# Nanobody variants against a DUF3421 domain-containing protein

The target was a DUF3421 domain-containing protein from Agaricomycetes, and the sequence used may represent a single domain of it. The site consisted mostly of loops, with a few strand residues, and presented aromatic, aliphatic and charged side chains.

Target sequence: MEEDYKTDKCPPPPYPHRPPPSGTRIPLQLNSAFPDLAHTNKPACYDADGVSPVFIGSAIFQRSVHPCKIAPHLPIPCRVPYGSAEVEHDGRYDLLPFDPVTMEWVPTSHGRIPHNRDPVAGGYEENGQHLYHAMGRVNGTWVPGKTGEHLEGCNVAFGGGEHIIRNDYEILCWRSAYLSGEK

Starting nanobody sequence: QVQLVESGGGLVQPGGSLRLSCAASGFSFSGLTMTWVRQAPGKGPEWIATIRSDGGTEYDDSTKGRFTISRDNAKNTLYLQMTSLKPEDTALYYCAKPLSSRTGVRKLEFEYRGPGTQVTVSS

Structure prediction before any mutation:
């Protein structure tokens, strides 16, 4: 019938290999059922009990978006490090499913973006300063939260408070091999 | 210490307008849902409107189109713009942080509430 390639009509080029800068997210709110991620994505970490899964998300404020933890076992799952507190966010947020094939946690400190790495976009302050997903430890428990150059560290919500961690925390980045794809 | 302090009430003629304010302190106002409620003498509380942290709003049908809820997170202030006021709008108006649970945001159960400001609509 028709040859595909150069003689008649080429198919459209494939979409870009790269994921969106913020990844593919699932919108949630207070009364949302938590999505079934068992076959495709793993939790980011486990809560202090060692068994309750904890996930990554971003909480939507009027003029800012803040990386946060999502703990489906808690009465209010979305917990945001904000204003020196662990905010029990009752508005809209989104879930970022963790995919170890495309993403990885990268050690950093003092708000630095690791050299030659592309952090997963996590949000922004009211003035537009960028926020990224972070993972820090509080009393031996890994807790998802936020980082950015202006924060000079990692802020996580735990035990009713906002904790500032300057060193020995991690920022979520796209895997370099994945972003470069075939090159 | 949590504080919610309303202002802007008063006496107004039918058809008039008022803007209520609610100054918040002692909690992370910007990240939380806020609500306006009114209560007339001898009646139960009546939910008016709710505004989420992202600015999204919901209104009771009786005041929809006449009342507008808004917030200024930089000032930790909640607003209620009231227009086309009627005598039946006469009530004590107060702001509140509603209770939230896994099933949603409650309309008439509160974590915090203010003492209210009186609105009287009369000729």
């Amino acid at each position: 019938m028709e040859e595909d390639y150069k003689t008649d009509k080429c198919p459209p080029p494939p979409y870009p290999h790269r994921p969106p800068p913020s990844g593919t997210r699932i919108p949630l709110q207070l009364n949302s059922a938590f999505p079934d991620l068992a076959h495709t994505n793993k939790p980011a970490c486990y809560d202090a009990d060692g068994v309750s899964p904890v996930f990554i998300g971003s909480a939507i404020f009027q003029r800012s978006v803040h990386p946060c933890k999502i703990a489906p076992h808690l009465p209010i799952p979305c917990r945001v490090p904000y204003g020196s507190a662990e905010v029990e966010h009752d508005g809209r947020y989104d879930l970022l499913p963790f995919d170890p094939v495309t993403m990885e946690w990268v050690p950093t400190s003092h708000g630095r973006i690791p050299h030659n790495r592309d952090p997963v976009a996590g949000g922004y302050e009211e003035n537009g300063q960028h926020l990224y997903h972070a993972m820090g430890r509080v009393n031996g428990t890994w807790v998802p939260g936020k980082t950015g150059e202006h924060l000079e560290g990692c802020n996580v919500a735990f035990g009713g408070g906002e904790h500032i961690i300057r060193n020995d925390y991690e920022i979520l980045c796209w895997r370099s091999a994945y972003l470069s794809g075939e090159k | 210490q949590v504080q919610l302090v309303e202002s802007g009430g008063g006496l107004v003629q039918p058809g008039g307008s008022l803007r209520l304010s609610c100054a918040a302190s002692g909690f992370s106002f910007s990240g939380l849902t806020m609500t306006w409620v009114r209560q007339a003498p001898g009646k139960g509380p009546e939910w008016i409107a709710t505004i989420r942290s992202d600015g999204g709003t919901e209104y009771d049908d009786s005041t929809k189109g006449r009342f507008t809820i808004s917030r200024d997170n930089a000032k930790n202030t909640l607003y209620l713009q009231m227009t086309s006021l009627k005598p039946e709008d006469t009530a004590l108006y107060y702001c509140a942080k509603p209770l939230s649970s896994r099933t949603g945001v409650r309309k008439l159960e509160f974590e915090y509430r203010g003492p209210g400001t009186q609105v009287t609509v009369s000729s």

Every structure and binding outcome described here was computed, not measured. Residues are numbered sequentially along each chain, without an antibody numbering scheme.

In the starting model, the binder's CDR1 lay against target Phe61, Tyr82 and Val87, and Asp54 of CDR2 formed a salt bridge with target Arg92. Binder Thr33, Lys97, Ser100 and Val105 surrounded target Asp90. All mutations were in the binder, and each candidate was made from and compared with the best design so far.

## Gly55Lys/Arg102Tyr

Predicted affinity fell with Gly55Lys/Arg102Tyr, and the starting design was kept. Arg102 in CDR3 had hydrogen-bonded to the backbone of target Pro72 and Leu74, while Gly55 in CDR2 only grazed target Gln62. The candidate could not be placed reliably on the target. Tyrosine may be a poor substitute for arginine's several hydrogen-bond donors, but neither mutation was tested alone.

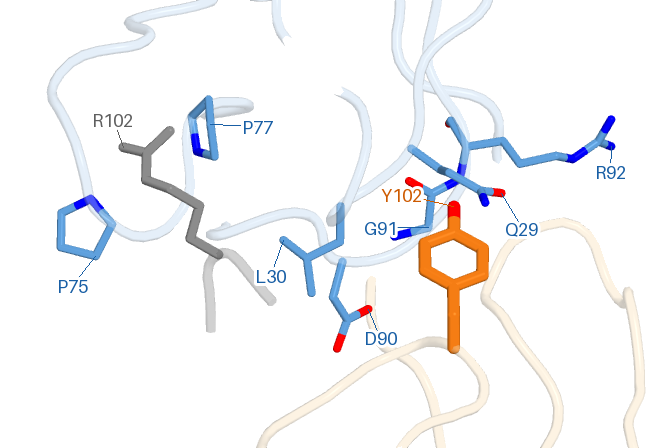
Arg102Tyr laid onto the earlier pose, with the old side chain in gray, the new one in orange and target residues, including Pro75, Pro77 and Asp90, in blue. Dashes in these pictures mark polar contacts in a single prediction; the text goes by what most predictions agree on, which may be fewer bonds.

## Ser28Leu/Ser100Leu

Ser28Leu/Ser100Leu outperformed the starting design in silico and was carried forward. In CDR1, Leu28 packed against target Tyr82 and Gly83, which serine had scarcely reached. In CDR3, Leu100 gave up serine's hydrogen bond to target Asp90 but still rested against it. Binder Ser53 gained a hydrogen bond to that aspartate, and CDR2 settled against target Phe61, while binder Ser30 and Gly31 lost contacts. Added nonpolar contact probably outweighed the losses, although the share of each leucine was not resolved.

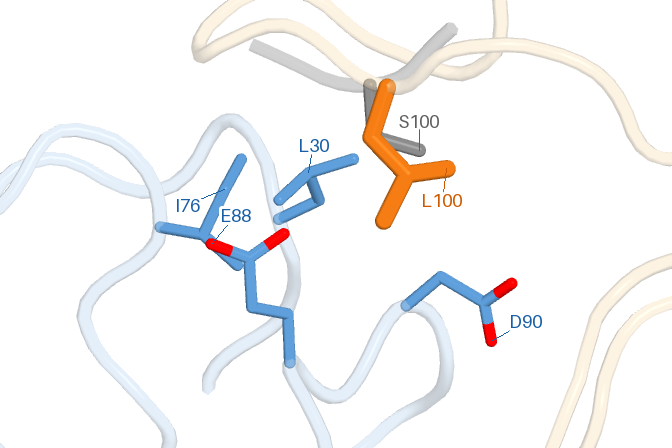
Ser100Leu with target Leu30, Ile76, Glu88 and Asp90.

## Leu32Asn/Arg52Ile

Computed binding went up with Leu32Asn/Arg52Ile, which became the best design so far. Ile52 in CDR2 packed against target Asp90, where arginine had made only marginal contact, while binder residue 32 stayed at the fringe of that aspartate. New hydrogen bonds joined the backbone of binder Asp54 to target Arg92, and framework Asn73 to target Gln62. The gain could not be assigned to either mutation alone.

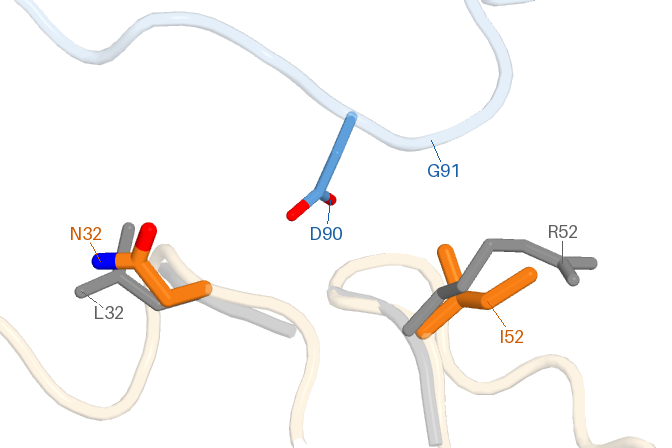
Leu32Asn and Arg52Ile with target Asp90 and Gly91.

## Ile52Phe/Ser101Gly

Ile52Phe/Ser101Gly was predicted to be strongly deleterious and was dropped. Phe52 lost isoleucine's close contact with target Asp90, and the backbone of binder Asp54 lost its hydrogen bond to target Arg92. Binder residue 101 only brushed target Leu30 and Ile76 in either form. A poorly fitting ring or a more flexible CDR3 could each have contributed.

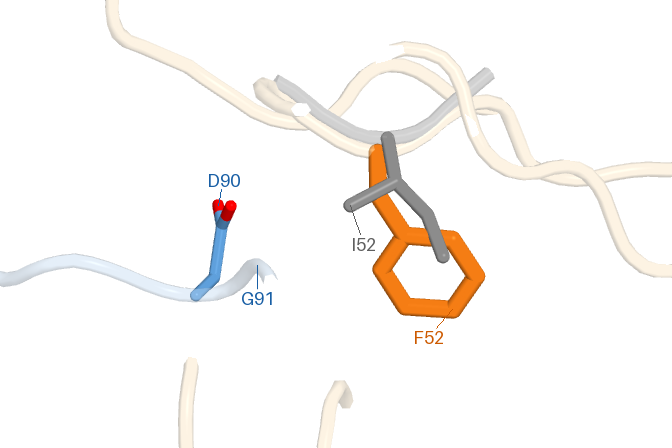
Ile52Phe beside target Asp90 and Gly91.

## Thr33Ser

Thr33Ser raised predicted affinity and was retained. This CDR1 residue hydrogen-bonded to target Asp90 through both backbone and side chain before and after the mutation, and binder Leu100 gained packing against target Glu88. Serine keeps threonine's hydroxyl without its methyl group, which may have let the surrounding loops sit more comfortably around the aspartate.

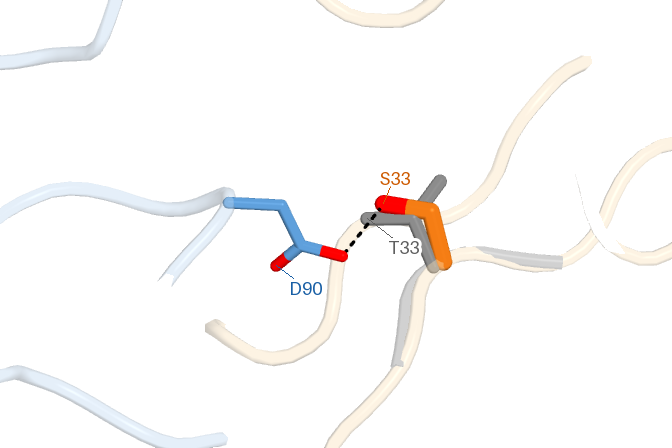
Thr33Ser beside target Asp90.

## Ile52Arg

Ile52Arg, which restored the starting residue, was predicted to be beneficial and was carried forward. Arg52 now packed against target Asp90 as isoleucine had, although it lay near the like charge of target Arg92, and framework Arg71 lost its packing with target Gln62. A positive charge near the aspartate may have outweighed that repulsion. The result also suggested that isoleucine was not essential to the earlier gain from Leu32Asn/Arg52Ile.

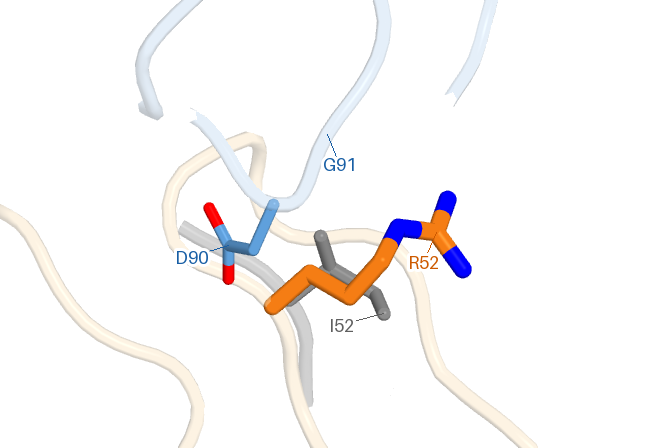
Ile52Arg with target Asp90 and Gly91.

## Gly31Lys

With Gly31Lys, computed binding went down sharply, and glycine was kept. Gly31 in CDR1 had sat lightly against target Phe61, Tyr82, Val87 and Asp90, whereas lysine only skimmed target Glu88. The binder shifted, losing Leu28's packing against target Gly83, Arg52's against target Asp90, and a hydrogen bond from Ser30 to target Tyr82. The earlier pose probably had no room for a long side chain here.

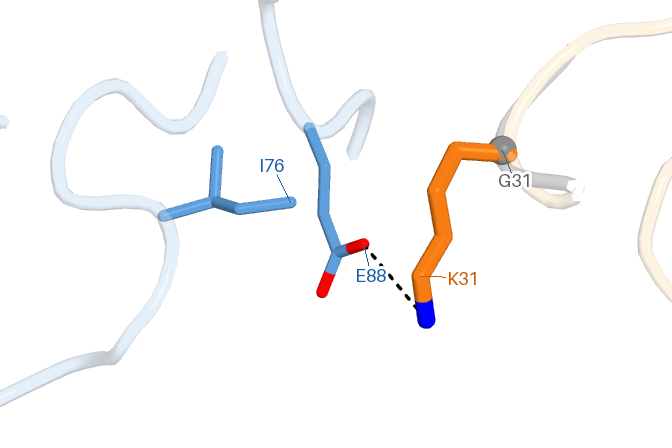
Gly31Lys with target Ile76 and Glu88, the old binder laid onto the new pose.

## Ser33Asp/Leu100Phe

The Ser33Asp/Leu100Phe candidate underperformed badly in silico and was set aside. Ser33 had hydrogen-bonded to target Asp90, and Leu100 had lain against target Ile76, Glu88 and Asp90. No dependable pose emerged for the variant. A carboxylate at position 33 would be expected to repel the target aspartate, and phenylalanine may have been too bulky, but these effects were not separated.

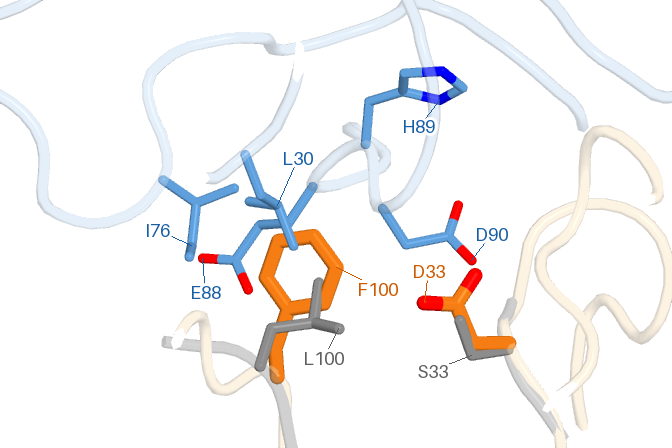
Ser33Asp and Leu100Phe laid onto the earlier pose, with target Leu30, Ile76, Glu88, His89 and Asp90.

## Asp54Glu

Predicted affinity fell steeply with Asp54Glu, so aspartate stayed. Glutamate preserved the salt bridge to target Arg92 and the hydrogen bond to that residue's backbone. However, the bond from its own backbone and the packing against target Ile60 disappeared, as did the bond from binder Ser30 to target Tyr82. The extra methylene probably disturbed a close fit that charge alone could not maintain.

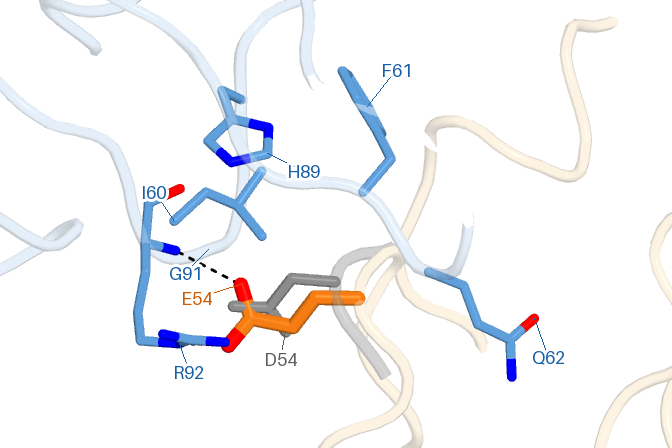
Asp54Glu among target Ile60, Phe61, Gln62, His89, Gly91 and Arg92.

## Leu28Tyr

Leu28Tyr was predicted to be highly deleterious and was not adopted. Tyrosine kept leucine's contacts with target Tyr82 and Gly83 and also reached target Val87, but binder Ser30 lost its hydrogen bond to target Tyr82. The larger ring may have unsettled its CDR1 neighbours despite touching more of the target.

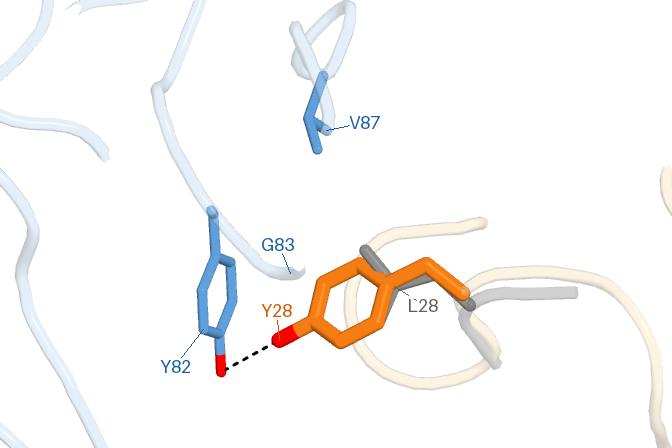
Leu28Tyr with target Tyr82, Gly83 and Val87.

## Gly55Glu

Gly55Glu was predicted to be roughly neutral, leaving the best design so far unchanged. Glutamate packed against and hydrogen-bonded to target Gln62, which glycine had hardly touched, while neighbouring binder Asp54 lost its packing with target Phe61. The gain and the loss may have cancelled.

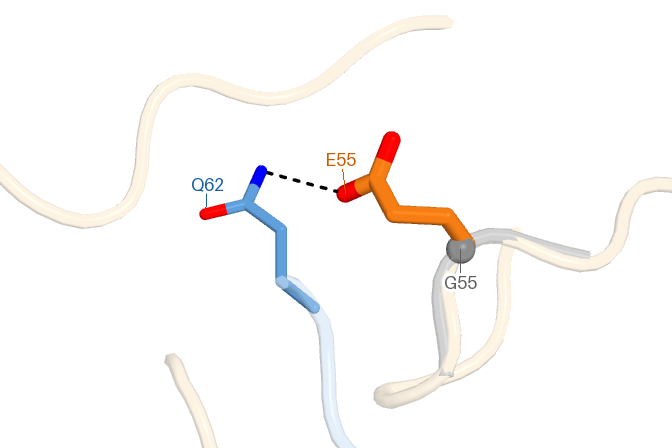
Gly55Glu beside target Gln62.

## Gly104Leu

Computed binding went down with Gly104Leu, and the mutation was discarded. This CDR3 position made only glancing contact with target Leu30 as either residue, so the contacts did not explain the decline.

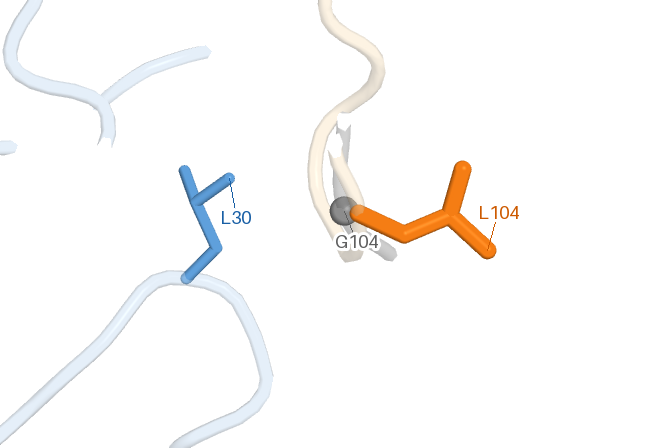
Gly104Leu beside target Leu30.

## Gly31Glu

Gly31Glu caused a large fall in predicted affinity and was rejected. Glutamate packed against target Phe61 and Tyr82 more closely than glycine had, but binder Leu28 lost its packing with target Tyr82 and Gly83, and binder Ser30 lost its hydrogen bond. Because long side chains of either charge fared poorly at position 31, size or loss of glycine's backbone freedom seemed a likelier cause than charge.

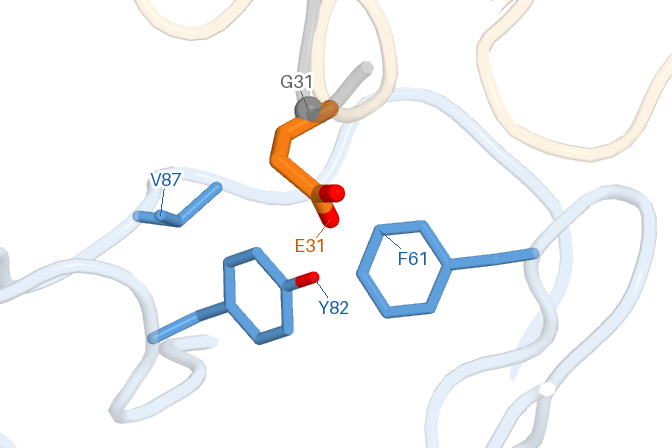
Gly31Glu with target Phe61, Tyr82 and Val87.

## Leu28Gln

Leu28Gln underperformed the best design so far by a wide margin in silico, and leucine was kept. Glutamine lay against target Tyr82 and Gly83 just as leucine had, so the contacts alone offered no explanation. Both glutamine and tyrosine carry polar groups, suggesting that this patch suited a purely nonpolar side chain.

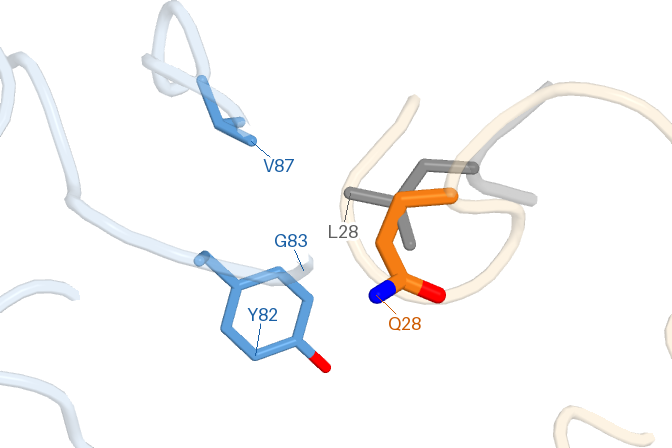
Leu28Gln with target Tyr82, Gly83 and Val87.

## Ser30Tyr

Ser30Tyr lowered predicted affinity and was not carried forward. This CDR1 residue exchanged its hydrogen bond to target Tyr82 for packing against it, and binder Leu28 lost its own packing there. The new ring appeared to compete with leucine for the same surface.

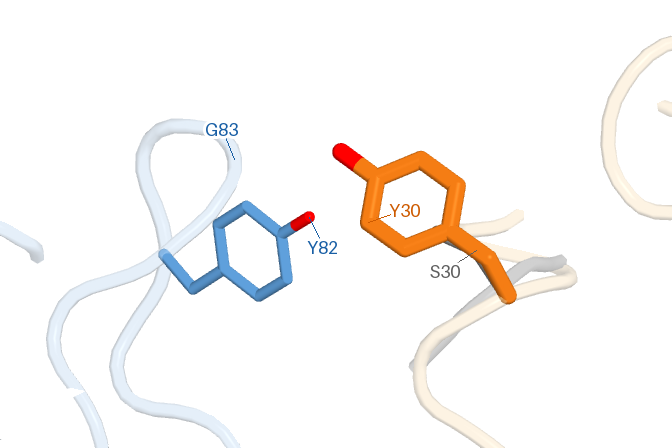
Ser30Tyr with target Tyr82 and Gly83.

## Asp54Thr

Computed binding went down markedly with Asp54Thr, and aspartate was again retained. Threonine lost the salt bridge and hydrogen bonds to target Arg92 and made only faint contact with target Ile60, Phe61 and Gly91. Binder Arg52 gained a hydrogen bond to the backbone of target Asp90, while binder Ser30 lost its bond to target Tyr82. Together with Asp54Glu, this implied that both the charge and the length of aspartate mattered.

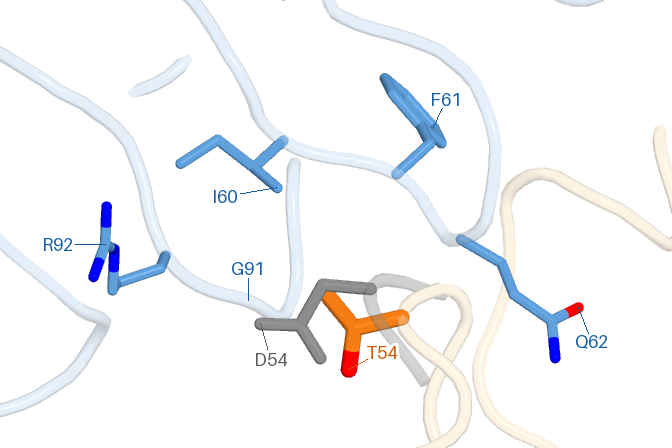
Asp54Thr among target Ile60, Phe61, Gln62, Gly91 and Arg92.

## Ser33Thr

The reversion Ser33Thr was predicted to be strongly deleterious, so serine remained. Threonine kept the hydrogen bonds to target Asp90 and added packing against it. That extra contact may have reflected crowding by the methyl group, consistent with the earlier Thr33Ser result, although the contacts did not account for the size of the loss.

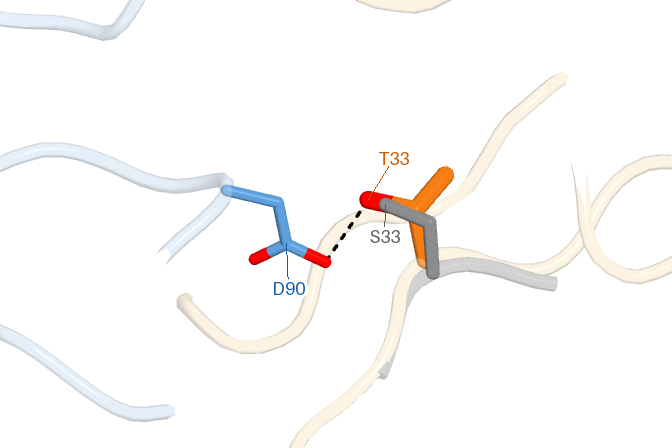
Ser33Thr beside target Asp90.

## Ser28Leu/Leu32Asn/Thr33Ser/Ser100Leu

The best design overall carried Ser28Leu/Leu32Asn/Thr33Ser/Ser100Leu, with position 52 back at its starting arginine. It far outperformed the starting design in silico, and its interface was predicted with confidence.

Final nanobody sequence: QVQLVESGGGLVQPGGSLRLSCAASGFLFSGNSMTWVRQAPGKGPEWIATIRSDGGTEYDDSTKGRFTISRDNAKNTLYLQMTSLKPEDTALYYCAKPLLSRTGVRKLEFEYRGPGTQVTVSS

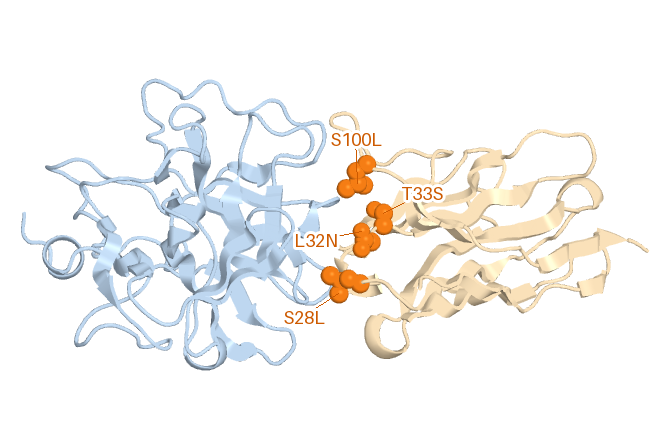
The whole final complex, with the target in pale blue, the binder in pale orange and the side chains that differ from the start as orange spheres.

## What the predictions favored at this site

The predictions favored a closely fitted polar core around target Asp90 and Arg92. Small hydroxyl side chains at binder Ser33 and Ser53 hydrogen-bonded to the aspartate, and arginine was preferred to isoleucine at position 52 beside it. Binder position 54 called for aspartate, which paired with target Arg92 while fitting against target Ile60, Phe61 and Gly91.

Around this core, the favored design placed Leu28 against target Tyr82 and Gly83, with a small hydrogen-bonding Ser30 and a glycine at 31 alongside. Binder Leu100 covered target Ile76, Glu88 and Asp90, and binder Arg102 bonded to the backbone of target Pro72 and Leu74. Positions 100 and 102, like 32, were changed only in pairs, so their individual preferences were less certain.

The predictions argued against long side chains at binder position 31, tyrosine or glutamine at 28, tyrosine at 30 and leucine at 104. Glutamate at 55 was tolerated without benefit. In the core, even one extra carbon at 33 or 54 carried a large predicted cost, so side-chain size appeared to matter alongside charge and hydrogen bonding.